# Designing a minibinder against the Ras-associating domain of phospholipase C epsilon-1

The target is the Ras-associating domain of 1-phosphatidylinositol 4,5-bisphosphate phosphodiesterase epsilon-1 from Caenorhabditis elegans.

Target sequence: QIFVLRITGAFADETAITVHSESGSTVKTVMQQALLNAGKNADQVEEYVLIEESLPAPSGEDPIEQRVLPLNEPIMDAVACWNGSMRRFVLRKKGS

Starting binder sequence: QSLVDQLANIIIGKILDVIVDEMERRAGAESRNGVYNSPELQRITRILLRITRRILRRIFRRIQ

This is the structural model for those sequences.
């Protein structure tokens, strides 16, 4: 089964990167594909982290929850743990 | 991952960027979801990927 993923935050203009993922694809594989789609070298994957974030509440009162995703985690296992809540993926270069 | 797969993924990613951006814009929805799993989008993605991979494989075979 194929899923469409939106990944934000890696680049200065906050342009989202869209990738597709098959069942069982790991976080590392998704990061590599996002880097390729952004015109970067997939070998640089270890320079980045993929973060899942809660979406801001309309009131803005709740803190944003964040988790750095382990590279070997199947990405759809992470999505299954969202339990119906909406979250986004953010790709960040380490140390930025 | 083969060169065919890498190139197909880039091409499909560009097409999906346009499709999803337009879907969100027309719907007026917040465009911050990390996963889109609508059956229509999944079907379109599968079809585009199959066609793109098939074309690329034929091209690469002929130039070898």

All structures and effects on binding here are computed from a model's assessment of the interface, and none is measured.

1. What does N9L do to the starting design, our first template, where Asn9 in helix 1 hydrogen-bonds to the target's His20 and Gln33? The design ranks about the same, so the template stays. Leu9 lies against target Gln33 and Leu36 and makes a backbone hydrogen bond to Asn37, which may offset the lost polar contacts.

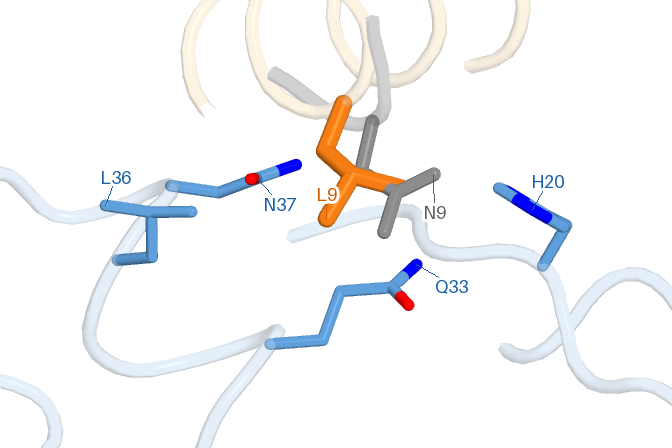
N9L is shown with the old side chain in gray, the new one in orange, and target His20, Gln33, Leu36 and Asn37 in blue. Each close-up shows one of several predicted models, with close polar atoms joined by dashes; the text counts only contacts that most of the models share.

2. How do I10Q and L16Y fare in helix 1, where Ile10 touches target Leu36 and Asn37, and Leu16 touches target Val4 and Thr18? The pair ranks far worse and is dropped. Both new residues keep those neighbors, and Gln10 hydrogen-bonds to the Leu36 backbone, but binder Asp17 loses its salt bridge to target Arg6. Added polarity or bulk may unseat the helix, though neither replacement is tested alone.

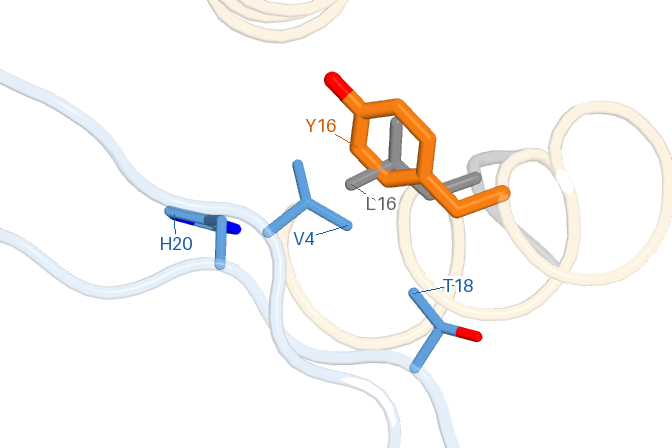
L16Y is shown with target Val4, Thr18 and His20.

3. What follows from Q42Y in helix 2, where Gln42 hydrogen-bonds to target Gln1 and rests on Ile2? The replacement is predicted to weaken binding and is not kept. Tyr42 touches both target residues without the hydrogen bond, and binder Arg46 loses contact with Ile2. The ring may fit poorly at this end of the target strand.

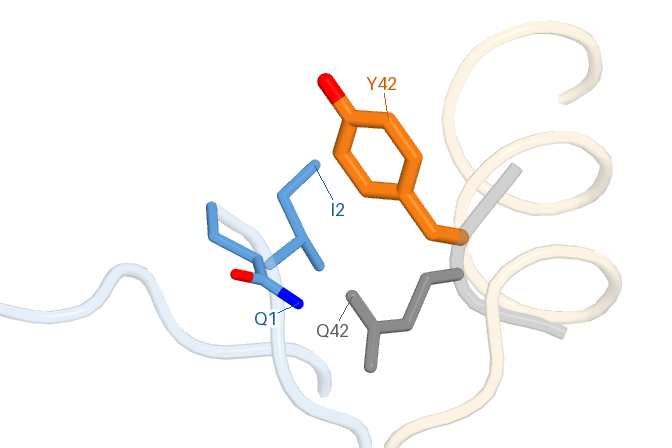
Q42Y is shown with target Gln1 and Ile2.

4. What if N9A removes the amide that bonds to target His20 and Gln33, while R46K changes a helix 2 residue resting on target Ile2? The ranking is essentially unchanged, and neither is adopted. Ala9 only grazes target His20 and Asn37, while Lys46 still reaches Ile2. The hydrogen bonds of binder Asn9 therefore seem dispensable.

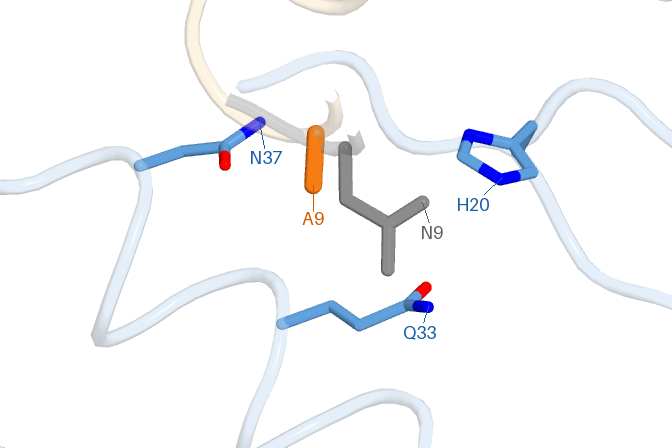
N9A is shown with target His20, Gln33 and Asn37.

5. How does the binder take V20I and Q42R, given that Val20 in helix 1 meets target Arg6 and Gln42 meets target Gln1 and Ile2? Predicted binding holds about level, and the template stands. Ile20 and Arg42 keep the same partners. Arginine, like tyrosine, gives up the hydrogen bond to Gln1, which suggests that the trouble in trial 3 lies more with the rigid ring.

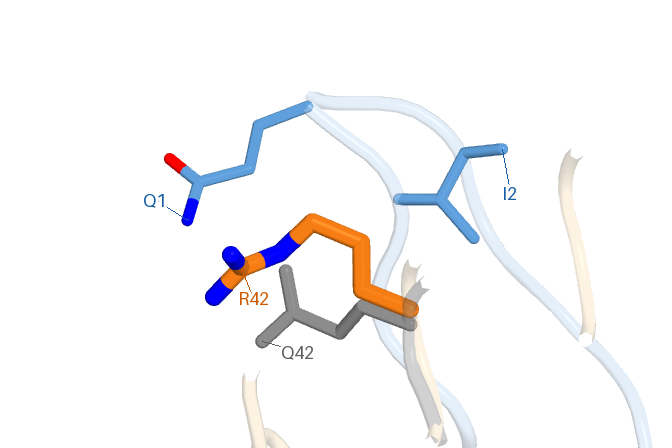
Q42R is shown with target Gln1 and Ile2.

6. What comes of pairing N9H, beside target His20 and Gln33, with R32W, at a loop position that brushes target Leu55, Arg87 and Arg88? The pair is expected to make little difference and is left out. His9 keeps a hydrogen bond to His20. Trp32 spreads across target Glu53 to Leu55, Ile64 and Met86 to Arg88, and its backbone bonds to that of Arg87. Binder Tyr36 gains packing against target Val4, while binder Leu49 leaves His20. The contacts do not explain why this broader interface brings no gain.

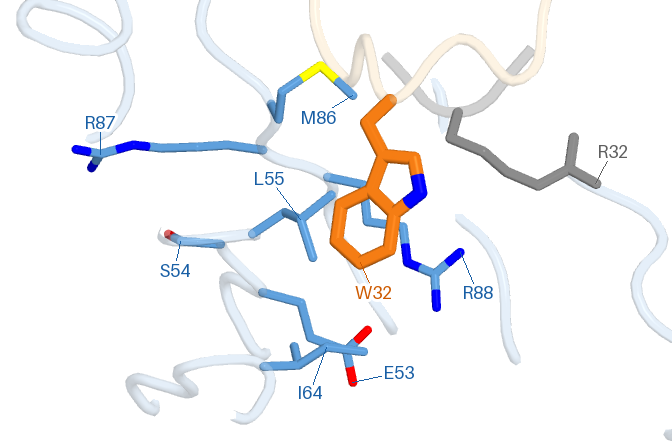
R32W is shown with target Glu53, Ser54, Leu55, Ile64, Met86, Arg87 and Arg88.

7. Does it matter if N9Q lengthens the amide side chain that bonds to target His20 and Gln33? This design ranks alongside the template and does not displace it. Gln9 still bonds to His20 but only leans on Gln33, again suggesting a tolerant position.

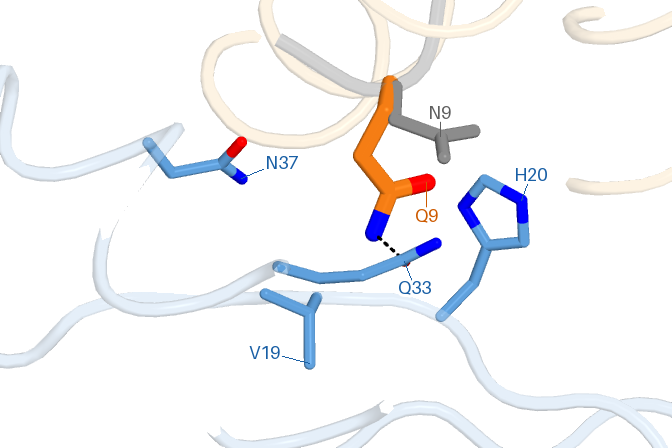
N9Q is shown with target Val19, His20, Gln33 and Asn37.

8. What happens with L16F and N37Q, where binder Leu16 covers target Val4 and Thr18, and Asn37 in the binder's loop touches target Phe3? Together they are expected to hurt, and both are discarded. The new side chains keep the same partners, so the contacts offer no clear cause. Trial 2 also puts a ring at position 16, hinting at limited room, but each trial includes a second replacement.

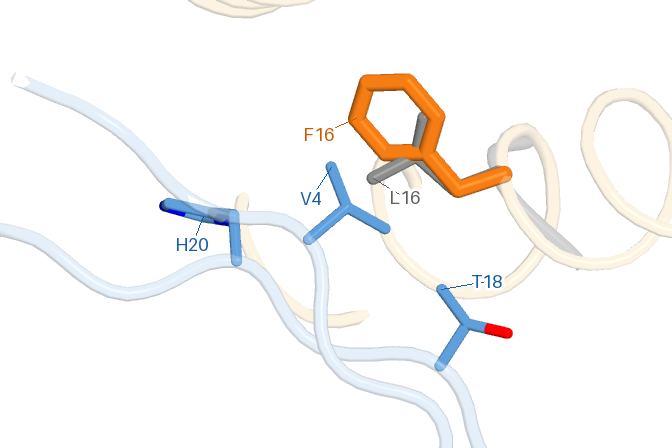
L16F is shown with target Val4, Thr18 and His20.

9. What do V35A and N37S do in the loop, where Val35 sits among target Leu5, Val79, Trp82 and Phe89, and binder Asn37 touches target Phe3? The design ranks better and becomes the template. Ala35 contacts just Val79 and Trp82, Ser37 stays on Phe3, and binder Gln42 gains a hydrogen bond to the backbone of target Ile2. In helix 1, Asn9 loses its bond to target His20, and Ile10 and Leu16 part from target Leu36 and Thr18, respectively. Smaller side chains may let the loop settle more easily along the target strand, though the credit belongs to the pair.

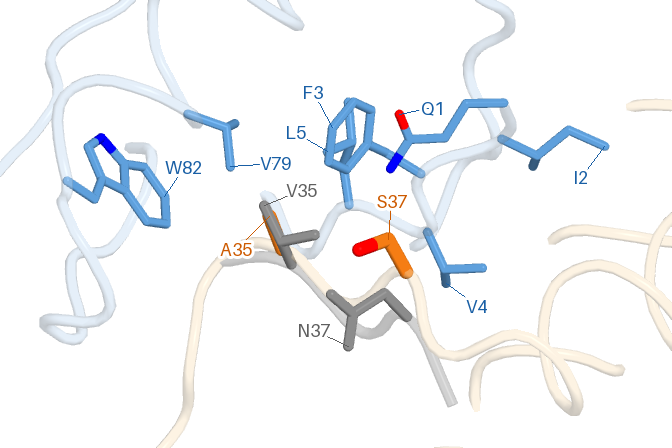
V35A and N37S are shown with target Gln1 through Leu5, Val79 and Trp82.

10. How do Q1L and Y36I fare, when binder Gln1 grazes target Gln33 and the loop's Tyr36 pairs backbone to backbone with target Val4? They are predicted to weaken binding and are set aside. Leu1 makes no lasting contact, Ile36 keeps the backbone bond, and binder Ser37 gains a hydrogen bond to the backbone of target Ile2. These contacts leave the decline unexplained.

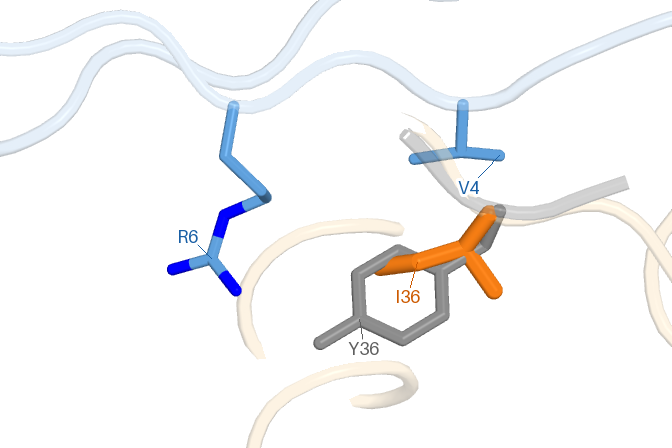
Y36I is shown with target Val4 and Arg6.

11. What is the effect of D17S in helix 1, where Asp17 forms a salt bridge with target Arg6 and a hydrogen bond with Thr18? It is predicted to strengthen binding and joins the template. Ser17 hydrogen-bonds to both residues, while binder Ile10 and Tyr36 regain contact with target Leu36 and Arg6, respectively. With binder Asp21 and Glu24 pairing with Arg6, a small neutral hydroxyl may fit better here than another negative charge.

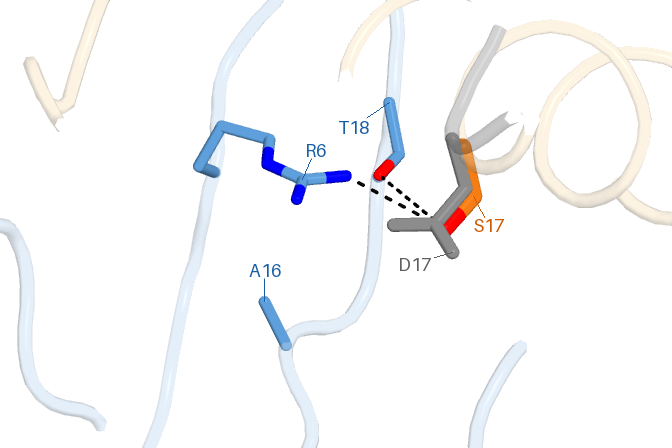
D17S is shown with target Arg6, Ala16 and Thr18.

12. What about N33S and L49Q, where the loop's Asn33 touches target Met86 and bonds to the Arg87 backbone, and Leu49 in helix 2 rests on target His20? The ranking hardly moves, and neither is carried forward. Ser33 keeps only the Met86 contact, Gln49 hydrogen-bonds to target His20 and Glu22, and binder Ile12 moves against His20. Polar contacts apparently can stand in for nonpolar ones at position 49.

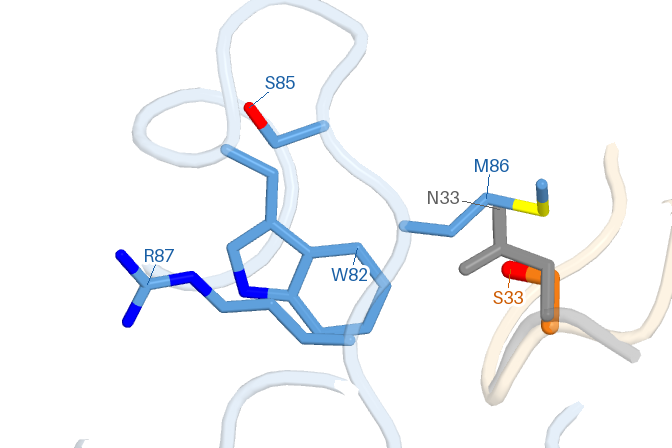
N33S is shown with target Trp82, Ser85, Met86 and Arg87.

13. What results from E24F and E30I, when Glu24 in helix 1 forms a salt bridge with target Arg6 and the loop's Glu30 skims target Met86? The pair is expected to hurt greatly and is rejected. Neither new residue holds a contact with the target, binder Asn9 leaves target Gln33, and binder Leu16 leaves target Val4. Losing the salt bridge may loosen helix 1, although the loop replacement could also contribute.

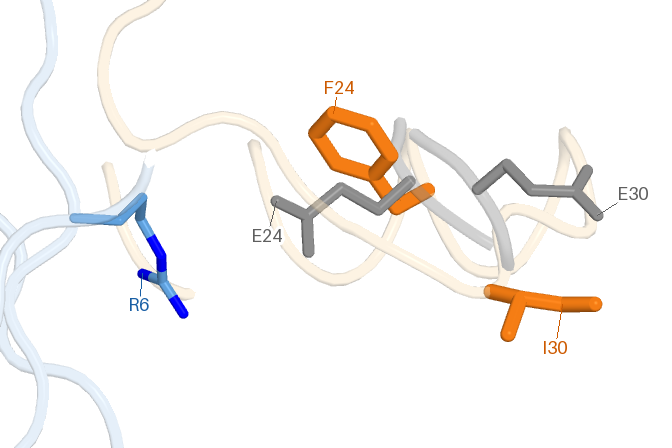
E24F and E30I are shown with target Arg6.

14. Does anything change when I12V shortens a helix 1 residue that lightly touches target His20? Predicted binding is much the same, so the template keeps Ile12. Val12 has no stable contact with the target, and binder Asn9 loses its hold on target Gln33. Both contacts appear to be peripheral.

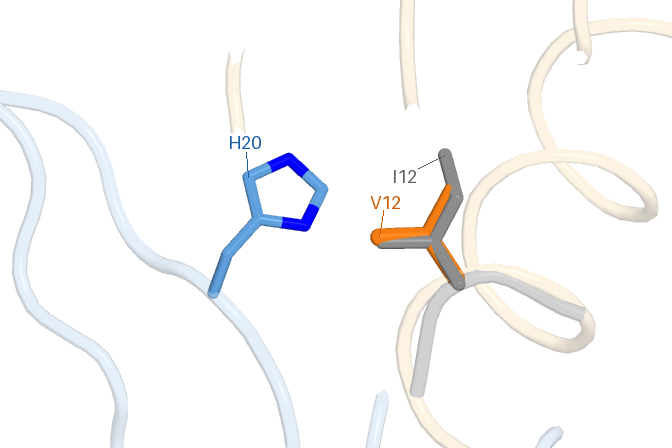
I12V is shown with target His20.

15. How does the design respond to A35T and L41Q, where the loop's Ala35 meets target Val79 and Trp82, and Leu41 in helix 2 covers target Val4? It ranks far worse, and the template is retained. Thr35 additionally reaches target Leu5, and Gln41 stays on Val4. Binder Asn33 loses its bond to target Arg87, and binder Asn9 leaves target Gln33. Both replacements press polar groups against nonpolar surfaces, a plausible cost that this trial cannot divide between them.

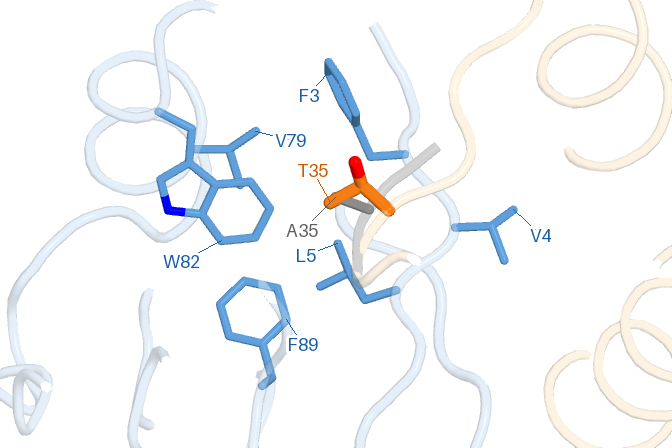
A35T is shown with target Phe3, Val4, Leu5, Val79, Trp82 and Phe89.

16. What do R32K and L49M bring, with binder Arg32 at the fringe of target Leu55 and Met86, and binder Leu49 on target His20? They are expected to be about neutral and are not taken up. Met49 keeps the His20 contact, joined by binder Ile12, while Lys32 lies near the like charge of target Arg6. Any repulsion seems mild or offset by the packing.

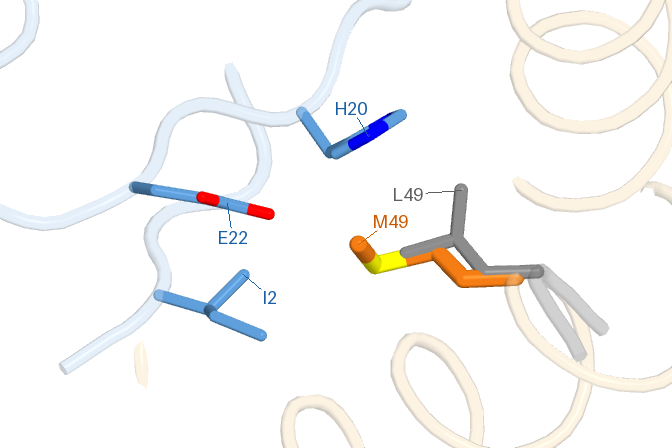
L49M is shown with target Ile2, His20 and Glu22.

17. What does N33S do alone, given that Asn33 touches target Met86 and bonds to the Arg87 backbone? It ranks about level with the template, which stays in place. Ser33 keeps the Met86 contact without the hydrogen bond, and binder Ile10 slips off target Leu36. Neither lost interaction seems essential.

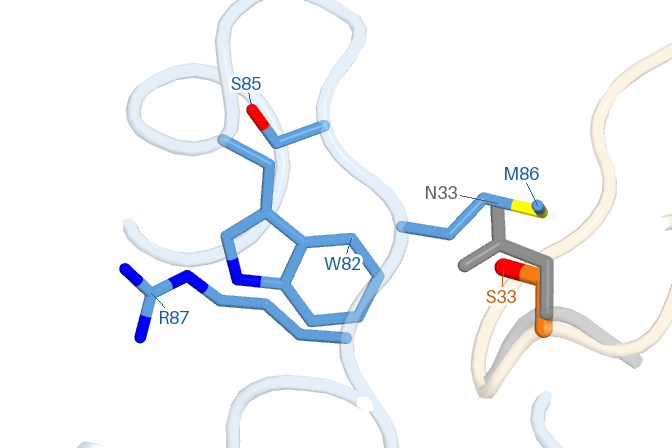
N33S is shown with target Trp82, Ser85, Met86 and Arg87.

The best design overall carries D17S, V35A and N37S. It ranks better than the start, and its interface is predicted with confidence.

Final binder sequence: QSLVDQLANIIIGKILSVIVDEMERRAGAESRNGAYSSPELQRITRILLRITRRILRRIFRRIQ

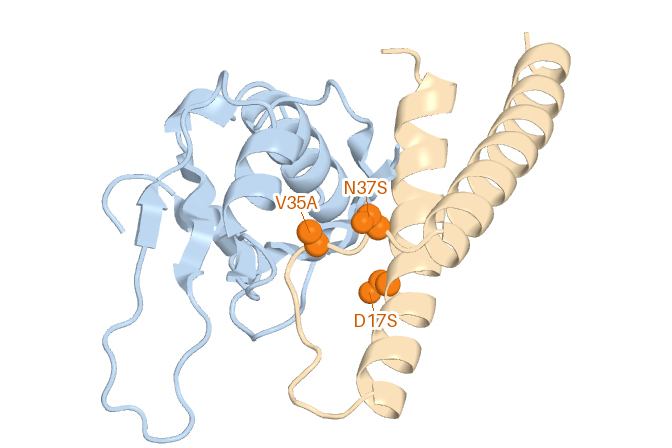
The final complex is shown with the target in pale blue, the binder in pale orange, and the side chains that differ from the start as orange spheres.

What does this target want from a binder? The predictions favor a loop whose backbone, at Gly34 and Tyr36, hydrogen-bonds to target Val4, Arg6 and Arg87. Small side chains, tested as a pair, suit that loop: Ala35 against target Val79 and Trp82, and Ser37 against target Phe3. Around target Arg6, the favored binder has a small neutral hydrogen-bonding residue at 17 and retains acids at 21 and 24. It also keeps aliphatic side chains at 16 and 41 over target Val4, and at 10 beside target Leu36, with flexible glutamine or arginine at 42. Binder positions 9, 12, 32, 33 and 49 tolerate the replacements tried, as do 20 and 46 for conservative changes.

The predictions argue against tyrosine at binder position 42. With less certainty, because the replacements come in pairs, they disfavor aromatic rings at 16, polar groups at 10, 35 and 41, isoleucine at 36, and nonpolar residues in place of the glutamates at 24 and 30. They appear to reward side chains of fitting size and polarity more than a broader area of contact.